Stepwise editing of a minibinder against a nucleotidyltransferase family protein from Actinomycetota

Target sequence (possibly one domain of the protein): MSQRVLALERALVAIPHAFGGALALAYYAEPRATIDIDLNLFIPAERFSEVGVPLTDLGAAADDPAVADLVRRDGQARVMWDATPIDLFFAYDRFHQAVERARRTVPFADASITILGPEHLIICKAVYNRPKDWVDIDAMLANDVTIDVAEVLRWVGRIAGDHDPRFERLAAVLTRS

Starting minibinder, 70 residues: MSLPARIWAVIEEFEDLDVDDDENRDELKRRIKKAVDDYDDDDDDDLKDNFDALFRLFLPFFRGQQNDRF

The two are predicted to dock like this:
């Protein structure tokens, strides 16, 4: 896992990106085991080849025409690197520009990697609205993670709506004194 | 009702359907586009500016709700 994450970080140095999912969560809350690599790419899907070529050079199955078709269709695709799934997410919206600005560089093994900021993890988890997502949100807040509360609520309101139960629950949790 | 609330009402109708099935995905996209096209409120104009971008914004959240991977 760690060697593949570092290889991806180095191969994508020229591409704005951030690791997400359980890898990013581990820096804000208790670590969870994961076999998947979540990779956010802050370029439009039309530029997929700039990611697909270096991934193929590493040995990931990114040269399959079905991957390019899924990226064009959905803005996301799964690429297998042997037994390691890499989930790719491309940028399309002003939301993704905000996610890019909130990225963090963190220590990883003997180097560093770029991960999602805590705001984006909280936004996504609130919208997913699974019981485990709210456990993760509470754990992040219990660790005194500094977040831009206004930014988080603005995006959840834009994505879910200001009267959605997910927005109301998150607003209550974040504005508790 | 806000535009996001209208979109999520459509998504909830699809909660038991496999969105990786092309017919279900295309119908979901059609239903969301109809909701966007019928919406008449100037306050949400930036959500309406690029429908393909809007649909791609919501799709991962819906897939995440159906999966335990996140």
């Amino acid at each position: 896992m760690s060697q593949r994450v570092l290889a991806l970080e180095r191969a994508l140095v020229a591409i704005p990106h951030a690791f997400g999912g359980a890898l990013a969560l581990a820096y804000y809350a208790e670590p969870r085991a994961t076999i998947d690599i979540d990779l956010n790419l802050f370029i439009p899907a039309e530029r997929f080849s700039e990611v697909g070529v270096p991934l193929t050079d590493l040995g990931a199955a990114a040269d399959d025409p079905a991957v390019a078709d899924l990226v064009r269709r959905d803005g996301q695709a799964r690429v297998m690197w042997d037994a390691t799934p890499i989930d790719l997410f491309f940028a399309y919206d002003r939301f993704h520009q905000a996610v890019e600005r909130a990225r963090r560089t963190v220590p990883f093994a003997d180097a560093s990697i770029t991960i999602l900021g805590p705001e984006h993890l909280i936004i996504c988890k609130a919208v997913y609205n699974r019981p485990k997502d709210w456990v993760d949100i509470d754990a992040m807040l219990a660790n005194d993670v500094t977040i831009d509360v206004a930014e988080v609520l603005r995006w959840v309101g834009r994505i879910a709506g200001d009267h959605d139960p997910r927005f109301e629950r998150l607003a209550a949790v974040l504005t508790r004194s | 009702m806000s535009l996001p609330a209208r979109i999520w009402a459509v998504i909830e109708e699809f909660e038991d359907l496999d969105v990786d099935d092309d017919e279900n995905r295309d119908e979901l996209k059609r239903r969301i586009k109809k909701a966007v096209d019928d919406y008449d409120d100037d306050d949400d104009d930036d959500l309406k500016d690029n429908f393909d971008a809007l649909f791609r914004l919501f799709l991962p959240f819906f897939r995440g709700q159906q999966n335990d991977r996140f």

The site on this nucleotidyltransferase family protein combined a largely nonpolar surface (Phe89, Tyr92, Phe95, Cys124, Val127, Tyr128 and Ile159) with charged residues such as Arg73, Asp74 and Arg130. The starting binder met it mainly through helix 4 and the following loop, with further contacts from helices 1 to 3. All structures and binding outcomes described here were computed, not measured. Each step was made on the best design so far, and edits always refer to binder residues.

1. The edits p.Ser2His, p.Pro4Tyr and p.Phe61Met were made together. Ser2, in the opening loop, had grazed target Gly161, and Pro4 in helix 1 had rested against target Ala160 and Gly161. Phe61 in helix 4 had nestled among target Cys124, Val127, Tyr128 and Ile159. The predicted effect on binding, judged against the starting design, was a large reduction, and the edits were discarded. The variant could not be placed reliably on the target. Crowding at position 4 or loss of the ring at position 61 may have contributed, but the effects could not be separated.

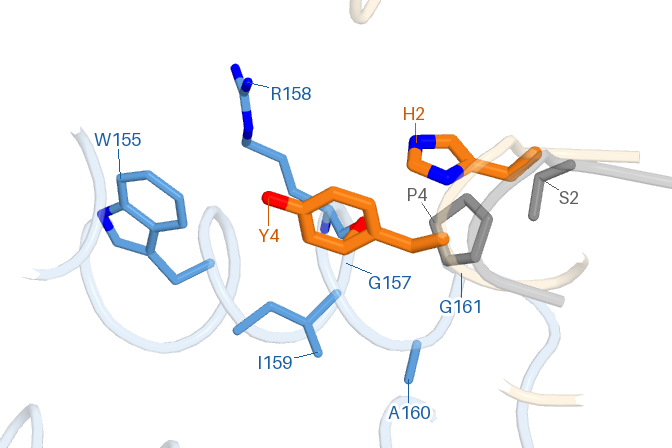
The edits p.Pro4Tyr and p.Ser2His, with old side chains in gray, new ones in orange and target residues, including Ile159, Ala160 and Gly161, in blue. Throughout, dashed lines are the polar contacts of just the one model drawn; the discussion ignores those that don't recur across predictions.

2. The edit p.Ala53Gly removed a helix 4 methyl group that had touched target Tyr92. Once it was introduced, the binder was predicted to be neither tighter nor weaker, and Ala53 was retained. Gly53 only brushed Tyr92, and the backbone of binder residues 67, 68 and 70 lost its hydrogen bonds to target Arg130 and Lys132. Neither the methyl contact nor those bonds appeared to matter much.

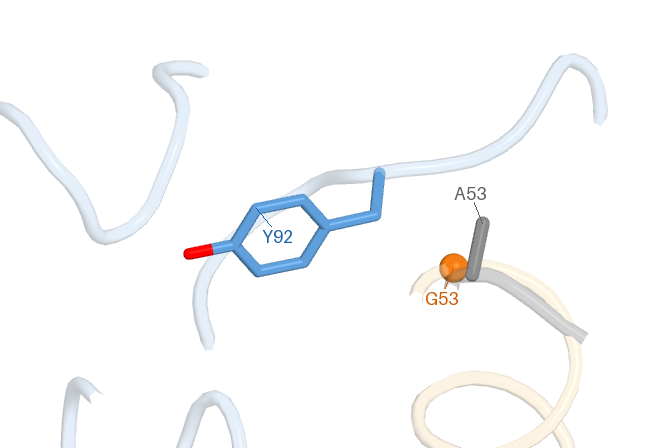
The edit p.Ala53Gly beside target Tyr92.

3. The edit p.Leu57His replaced a helix 4 leucine that had leaned on target Phe95. By the model's reckoning, the variant was a weaker binder than the best design so far, and it was set aside. His57 touched target Tyr92, Phe95 and Ile159 and formed hydrogen bonds with Tyr92 and Asp93, while contacts elsewhere with target Lys132, Arg158 and Gly161 disappeared. The new bonds may not have repaid the cost of stripping water from a polar ring in nonpolar surroundings.

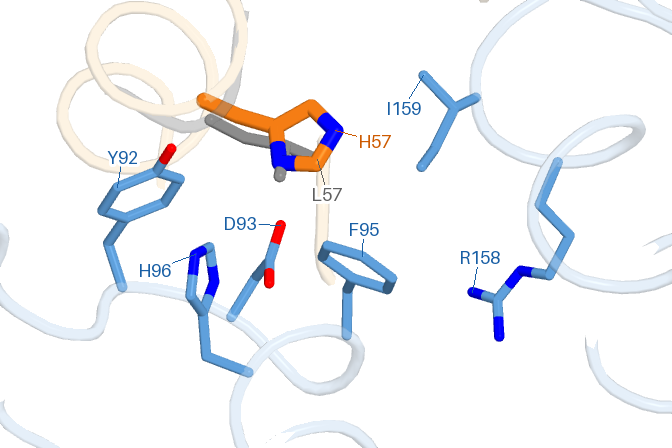
The edit p.Leu57His among target Tyr92, Asp93, Phe95 and Ile159.

4. This step combined p.Leu59Lys, p.Gly64Asp and p.Arg69Gln. In helix 4, Leu59 had lain against target Asp74 and the Gly64 backbone had hydrogen-bonded to target Arg130. Arg69, in the closing loop, had sat near the like charge of target Arg78. Compared with the best design so far, predicted binding was far worse, and none of the edits was kept. No dependable bound arrangement emerged, so contacts could not explain the loss. Any relief of repulsion at position 69 was apparently outweighed.

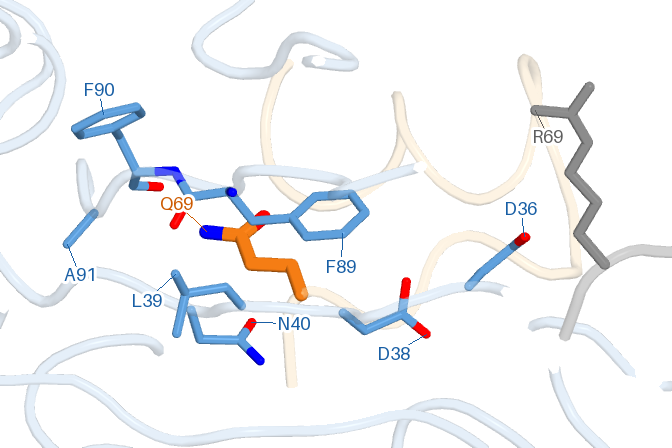
The edit p.Arg69Gln, with the variant laid onto the earlier design's pose, near target Asp36, Asp38, Asn40 and Phe89.

5. The edit p.Asp46Trp replaced a helix 3 aspartate that had formed a salt bridge with target Arg94. Its computed effect on binding, judged against the best design so far, was neutral, and Asp46 stayed. Trp46 lay against target Trp155 and Arg158, but binder Leu47 lost touch with Arg158, and binder Phe61 with target Cys124 and Ile159. The gains and losses probably offset each other.

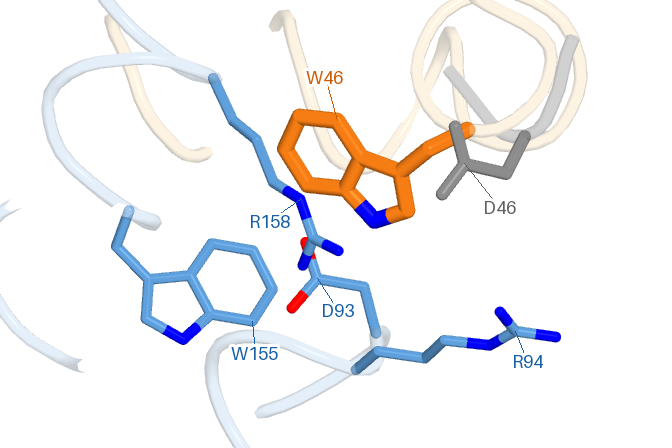
The edit p.Asp46Trp with target Asp93, Arg94, Trp155 and Arg158.

6. The edits p.Phe58Tyr, p.Asp68Gly and p.Phe70Tyr were made together. Phe58 in helix 4 had touched target Ile159. In the closing loop, the Asp68 backbone had hydrogen-bonded to target Lys132, while Phe70 had contacted target Phe89 and Tyr128 and bonded through its backbone to target Arg130. Once these edits were introduced, the design became a tighter binder in the model, and all three were carried forward. Tyr58 stayed against Ile159 and added a hydrogen bond to its backbone, Gly68 only grazed Arg130, and Tyr70 remained against Phe89. The Tyr58 hydroxyl plausibly helped by adding a polar anchor without sacrificing the ring, although this edit was never tested alone.

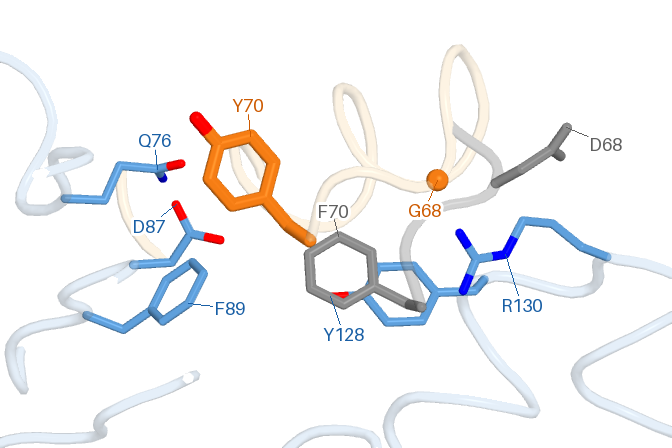
The edits p.Phe70Tyr and p.Asp68Gly, with the old binder laid onto the new pose, near target Phe89, Tyr128 and Arg130.

7. This step combined p.Arg56Leu, p.Leu59Lys and p.Tyr70Asn. Arg56 in helix 4 had hydrogen-bonded to the backbone of target Arg72 and lain along target Asp74 and Tyr92. Leu59 had also touched Asp74, and Tyr70 had touched target Phe89. By the model's reckoning, the variant was a far weaker binder than the best design so far, and it was dropped. Its position on the target was too uncertain for contacts to be assigned. The recurrence of p.Leu59Lys from step 4 cast suspicion on that lysine, despite the nearby aspartate, but other edits accompanied it both times.

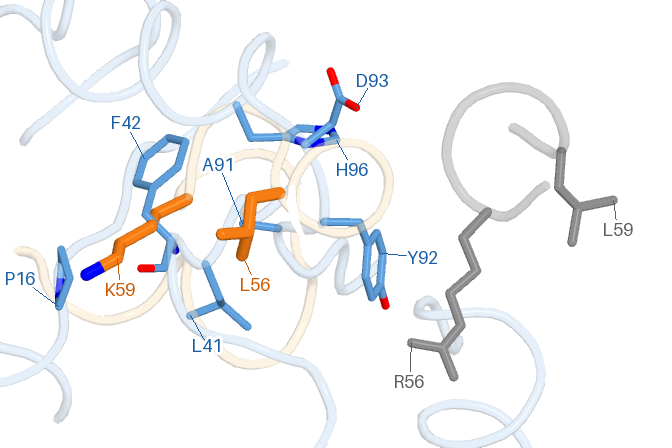
The edits p.Arg56Leu and p.Leu59Lys, with the variant laid onto the earlier design's pose, near target Ala91, Tyr92, Asp93 and His96.

8. The edit p.Gly68Asp restored the original loop residue where glycine had skimmed target Arg130. Predicted binding was equivalent to that of the best design so far, so Gly68 remained. Asp68 made a backbone hydrogen bond and a salt bridge with target Lys132, interactions that may be worth little in a mobile loop competing with water. This reversal suggested that the gain in step 6 had come from Tyr58, Tyr70 or both.

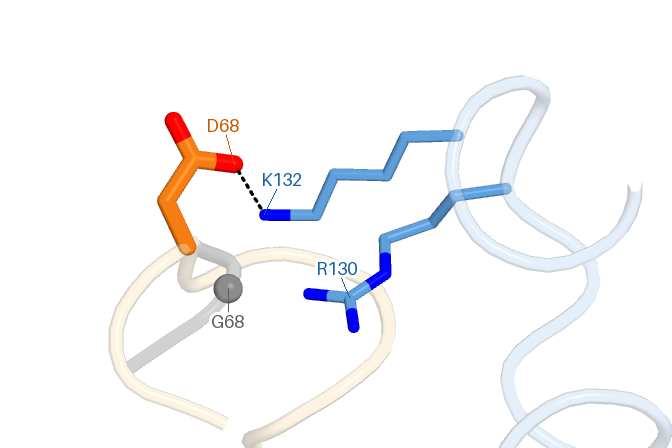
The edit p.Gly68Asp with target Arg130 and Lys132.

9. The edit p.Arg56Lys exchanged one positive side chain for another in helix 4, where arginine had engaged the backbone of target Arg72 and touched target Asp74 and Tyr92. The predicted effect on binding, judged against the best design so far, was an improvement, and the edit was adopted. Lys56 preserved those contacts and added a hydrogen bond from its own backbone to Tyr92. The slimmer side chain may have let the helix settle closer while keeping a positive charge near Asp74.

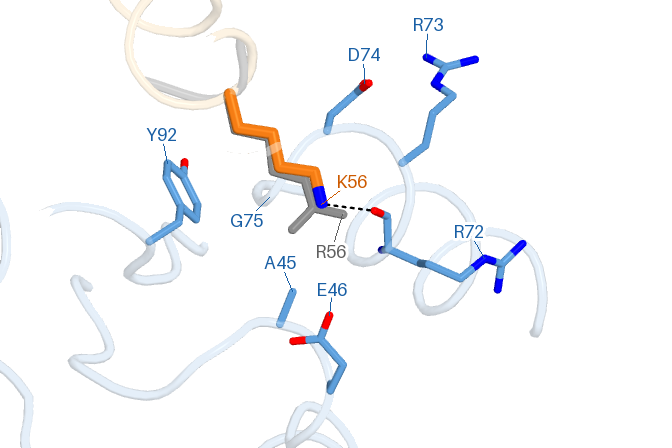
The edit p.Arg56Lys with target Arg72, Arg73, Asp74 and Tyr92.

10. The edit p.Pro60Phe replaced a proline within helix 4 that had touched target Gln76. Once it was introduced, the binder was predicted to be far tighter, and the edit was carried forward. Phe60 reached target Phe89 and Cys124. Binder Arg69 also gained salt bridges to target Asp36 and Asp87, while binder Gly64 lost its hydrogen bond to target Arg130. The ring probably filled nonpolar space that proline had left empty. Removing proline, which cannot donate a backbone hydrogen bond, may also have steadied the helix and repositioned the loop beyond it.

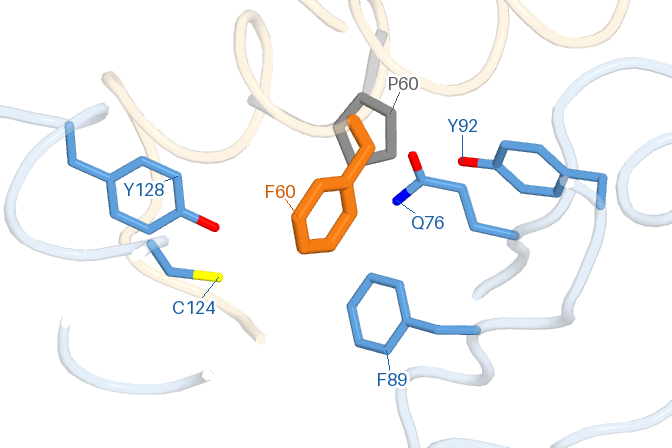
The edit p.Pro60Phe among target Gln76, Phe89, Tyr92, Cys124 and Tyr128.

11. The edit p.Asp49Glu lengthened a helix 3 side chain that had made no lasting contact with the target. By the model's reckoning, the variant was as good a binder as the best design so far, and it was not adopted. Glu49 likewise found no consistent partner, which probably explained why the extra length made little difference.

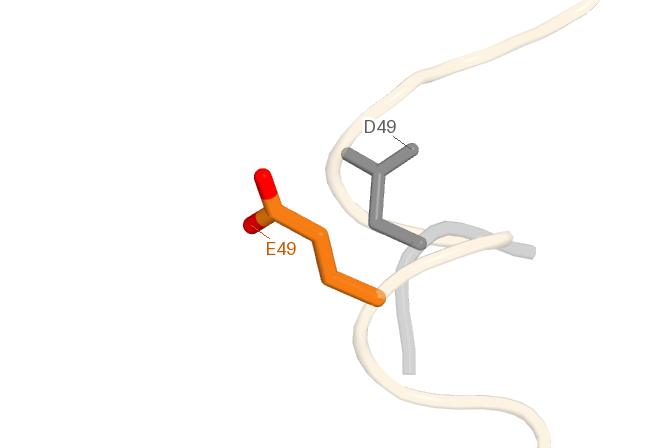
The edit p.Asp49Glu, with no target residue close enough to be drawn.

12. The edit p.Arg25Asn removed a charge from helix 2. Arg25 had formed a salt bridge with target Asp74 and a hydrogen bond to the backbone of target Arg73, while lying against that like-charged residue. Computed binding was about level with the best design so far, and Arg25 was retained. Asn25 still touched Arg73 and hydrogen-bonded to Asp74. Losing the attraction and the repulsion together may have left the balance unchanged.

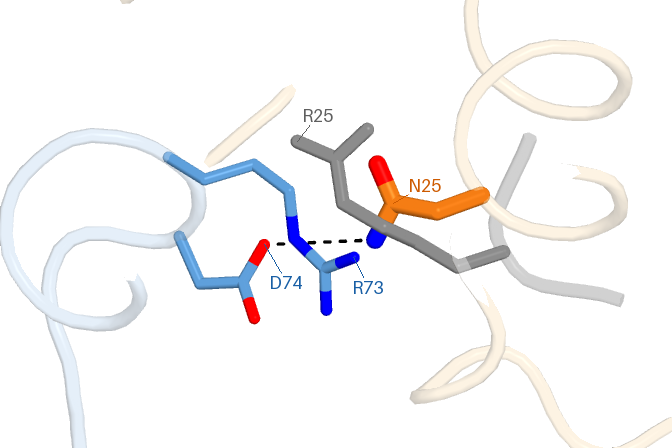
The edit p.Arg25Asn beside target Arg73 and Asp74.

13. The edit p.Phe61Tyr added a hydroxyl to the helix 4 ring that had sat among target Phe95, Cys124, Val127, Tyr128 and Ile159. Its modelled effect on binding, judged against the best design so far, was neutral, and Phe61 stayed. Tyr61 kept these neighbours except Phe95 but, unlike binder Tyr58, made no hydrogen bond to the target. The shared ring therefore seemed to do the work.

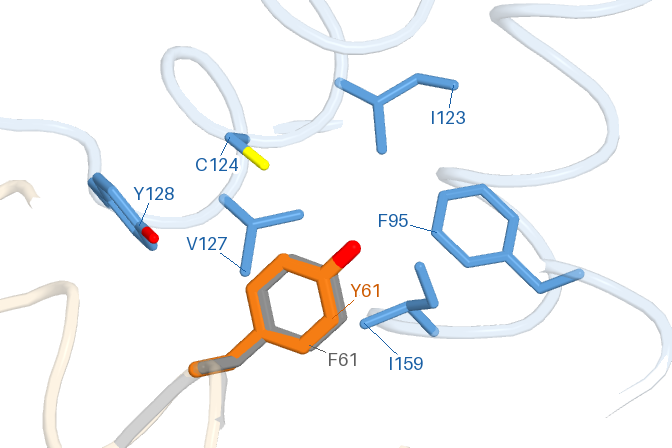
The edit p.Phe61Tyr among target Phe95, Cys124, Val127, Tyr128 and Ile159.

14. This step combined p.Ala53Leu, p.Arg63Phe and p.Arg69Pro. In helix 4, Ala53 had by now only brushed target Tyr92, and Arg63 had paired with target Asp74 near target Arg73. In the loop, Arg69 had formed salt bridges with target Asp36 and Asp87 and a backbone hydrogen bond to target Tyr128. Once the edits were introduced, the binder was predicted to be weaker, and they were discarded. Leu53 scarcely met Tyr92, Phe63 grazed target Gln76, and Pro69 rested on Tyr128. Trading salt bridges for sparse nonpolar contact was a likely cause, although no single edit could be blamed.

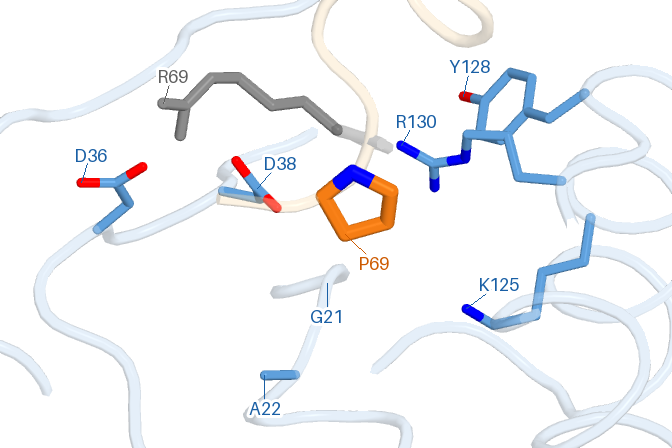
The edit p.Arg69Pro near target Asp36, Asp38, Lys125 and Tyr128.

15. The edit p.Phe61Ser placed a small polar residue in helix 4, where phenylalanine had contacted target Phe95, Cys124, Val127, Tyr128 and Ile159. By the model's reckoning, the variant was a weaker binder than the best design so far, and it was not kept. Ser61 made only glancing contact with Val127, Tyr128 and Ile159, and the closing loop lost interactions with target Gly20, Gly21 and Asp36. Together with the tolerance of tyrosine, this suggested that a bulky ring was needed to cover the nonpolar patch.

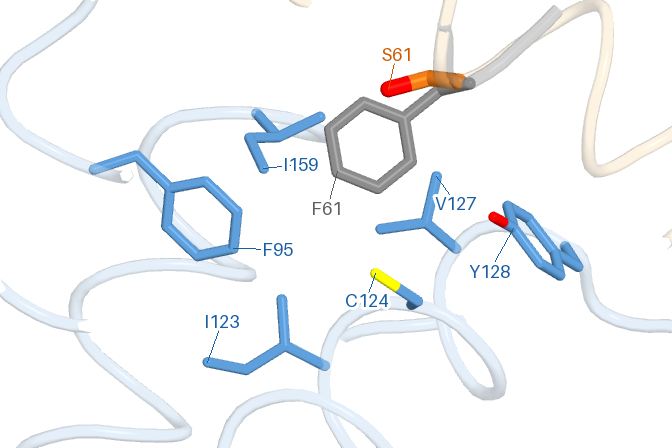
The edit p.Phe61Ser among target Phe95, Cys124, Val127, Tyr128 and Ile159.

The best design overall came from step 10 and carried p.Arg56Lys, p.Phe58Tyr, p.Pro60Phe, p.Asp68Gly and p.Phe70Tyr. It was predicted to bind far better than the starting design, and its interface was modelled with confidence.

Final sequence: MSLPARIWAVIEEFEDLDVDDDENRDELKRRIKKAVDDYDDDDDDDLKDNFDALFKLYLFFFRGQQNGRY

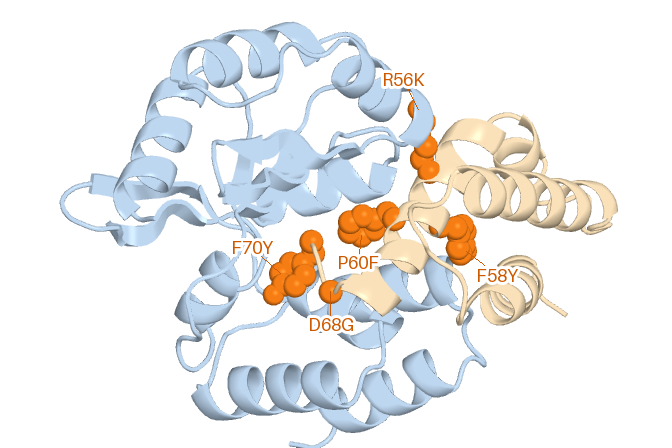
The whole final complex, with the target in pale blue, the binder in pale orange and side chains that differ from the start as orange spheres.

Against this target, the predictions favored a binder whose helix 4 presented aromatic rings to the nonpolar surface: phenylalanine at position 60 against target Phe89 and Cys124, and phenylalanine or tyrosine at 61 against target Val127, Tyr128 and Ile159. They preferred lysine to arginine at 56, beside target Asp74 and Tyr92, and leucine to histidine at 57. Tyrosines at 58 and 70, and arginines at 63 and 69 facing target aspartates, were also favored, although only on the evidence of combined edits. Binder positions 25, 46, 49, 53 and 68 tolerated the single edits tried, and added contacts did not by themselves improve predicted binding. The predictions argued against proline at 60, a small polar residue at 61, a polar ring at 57 and, less certainly, lysine at 59 or joint removal of the arginines at 63 and 69.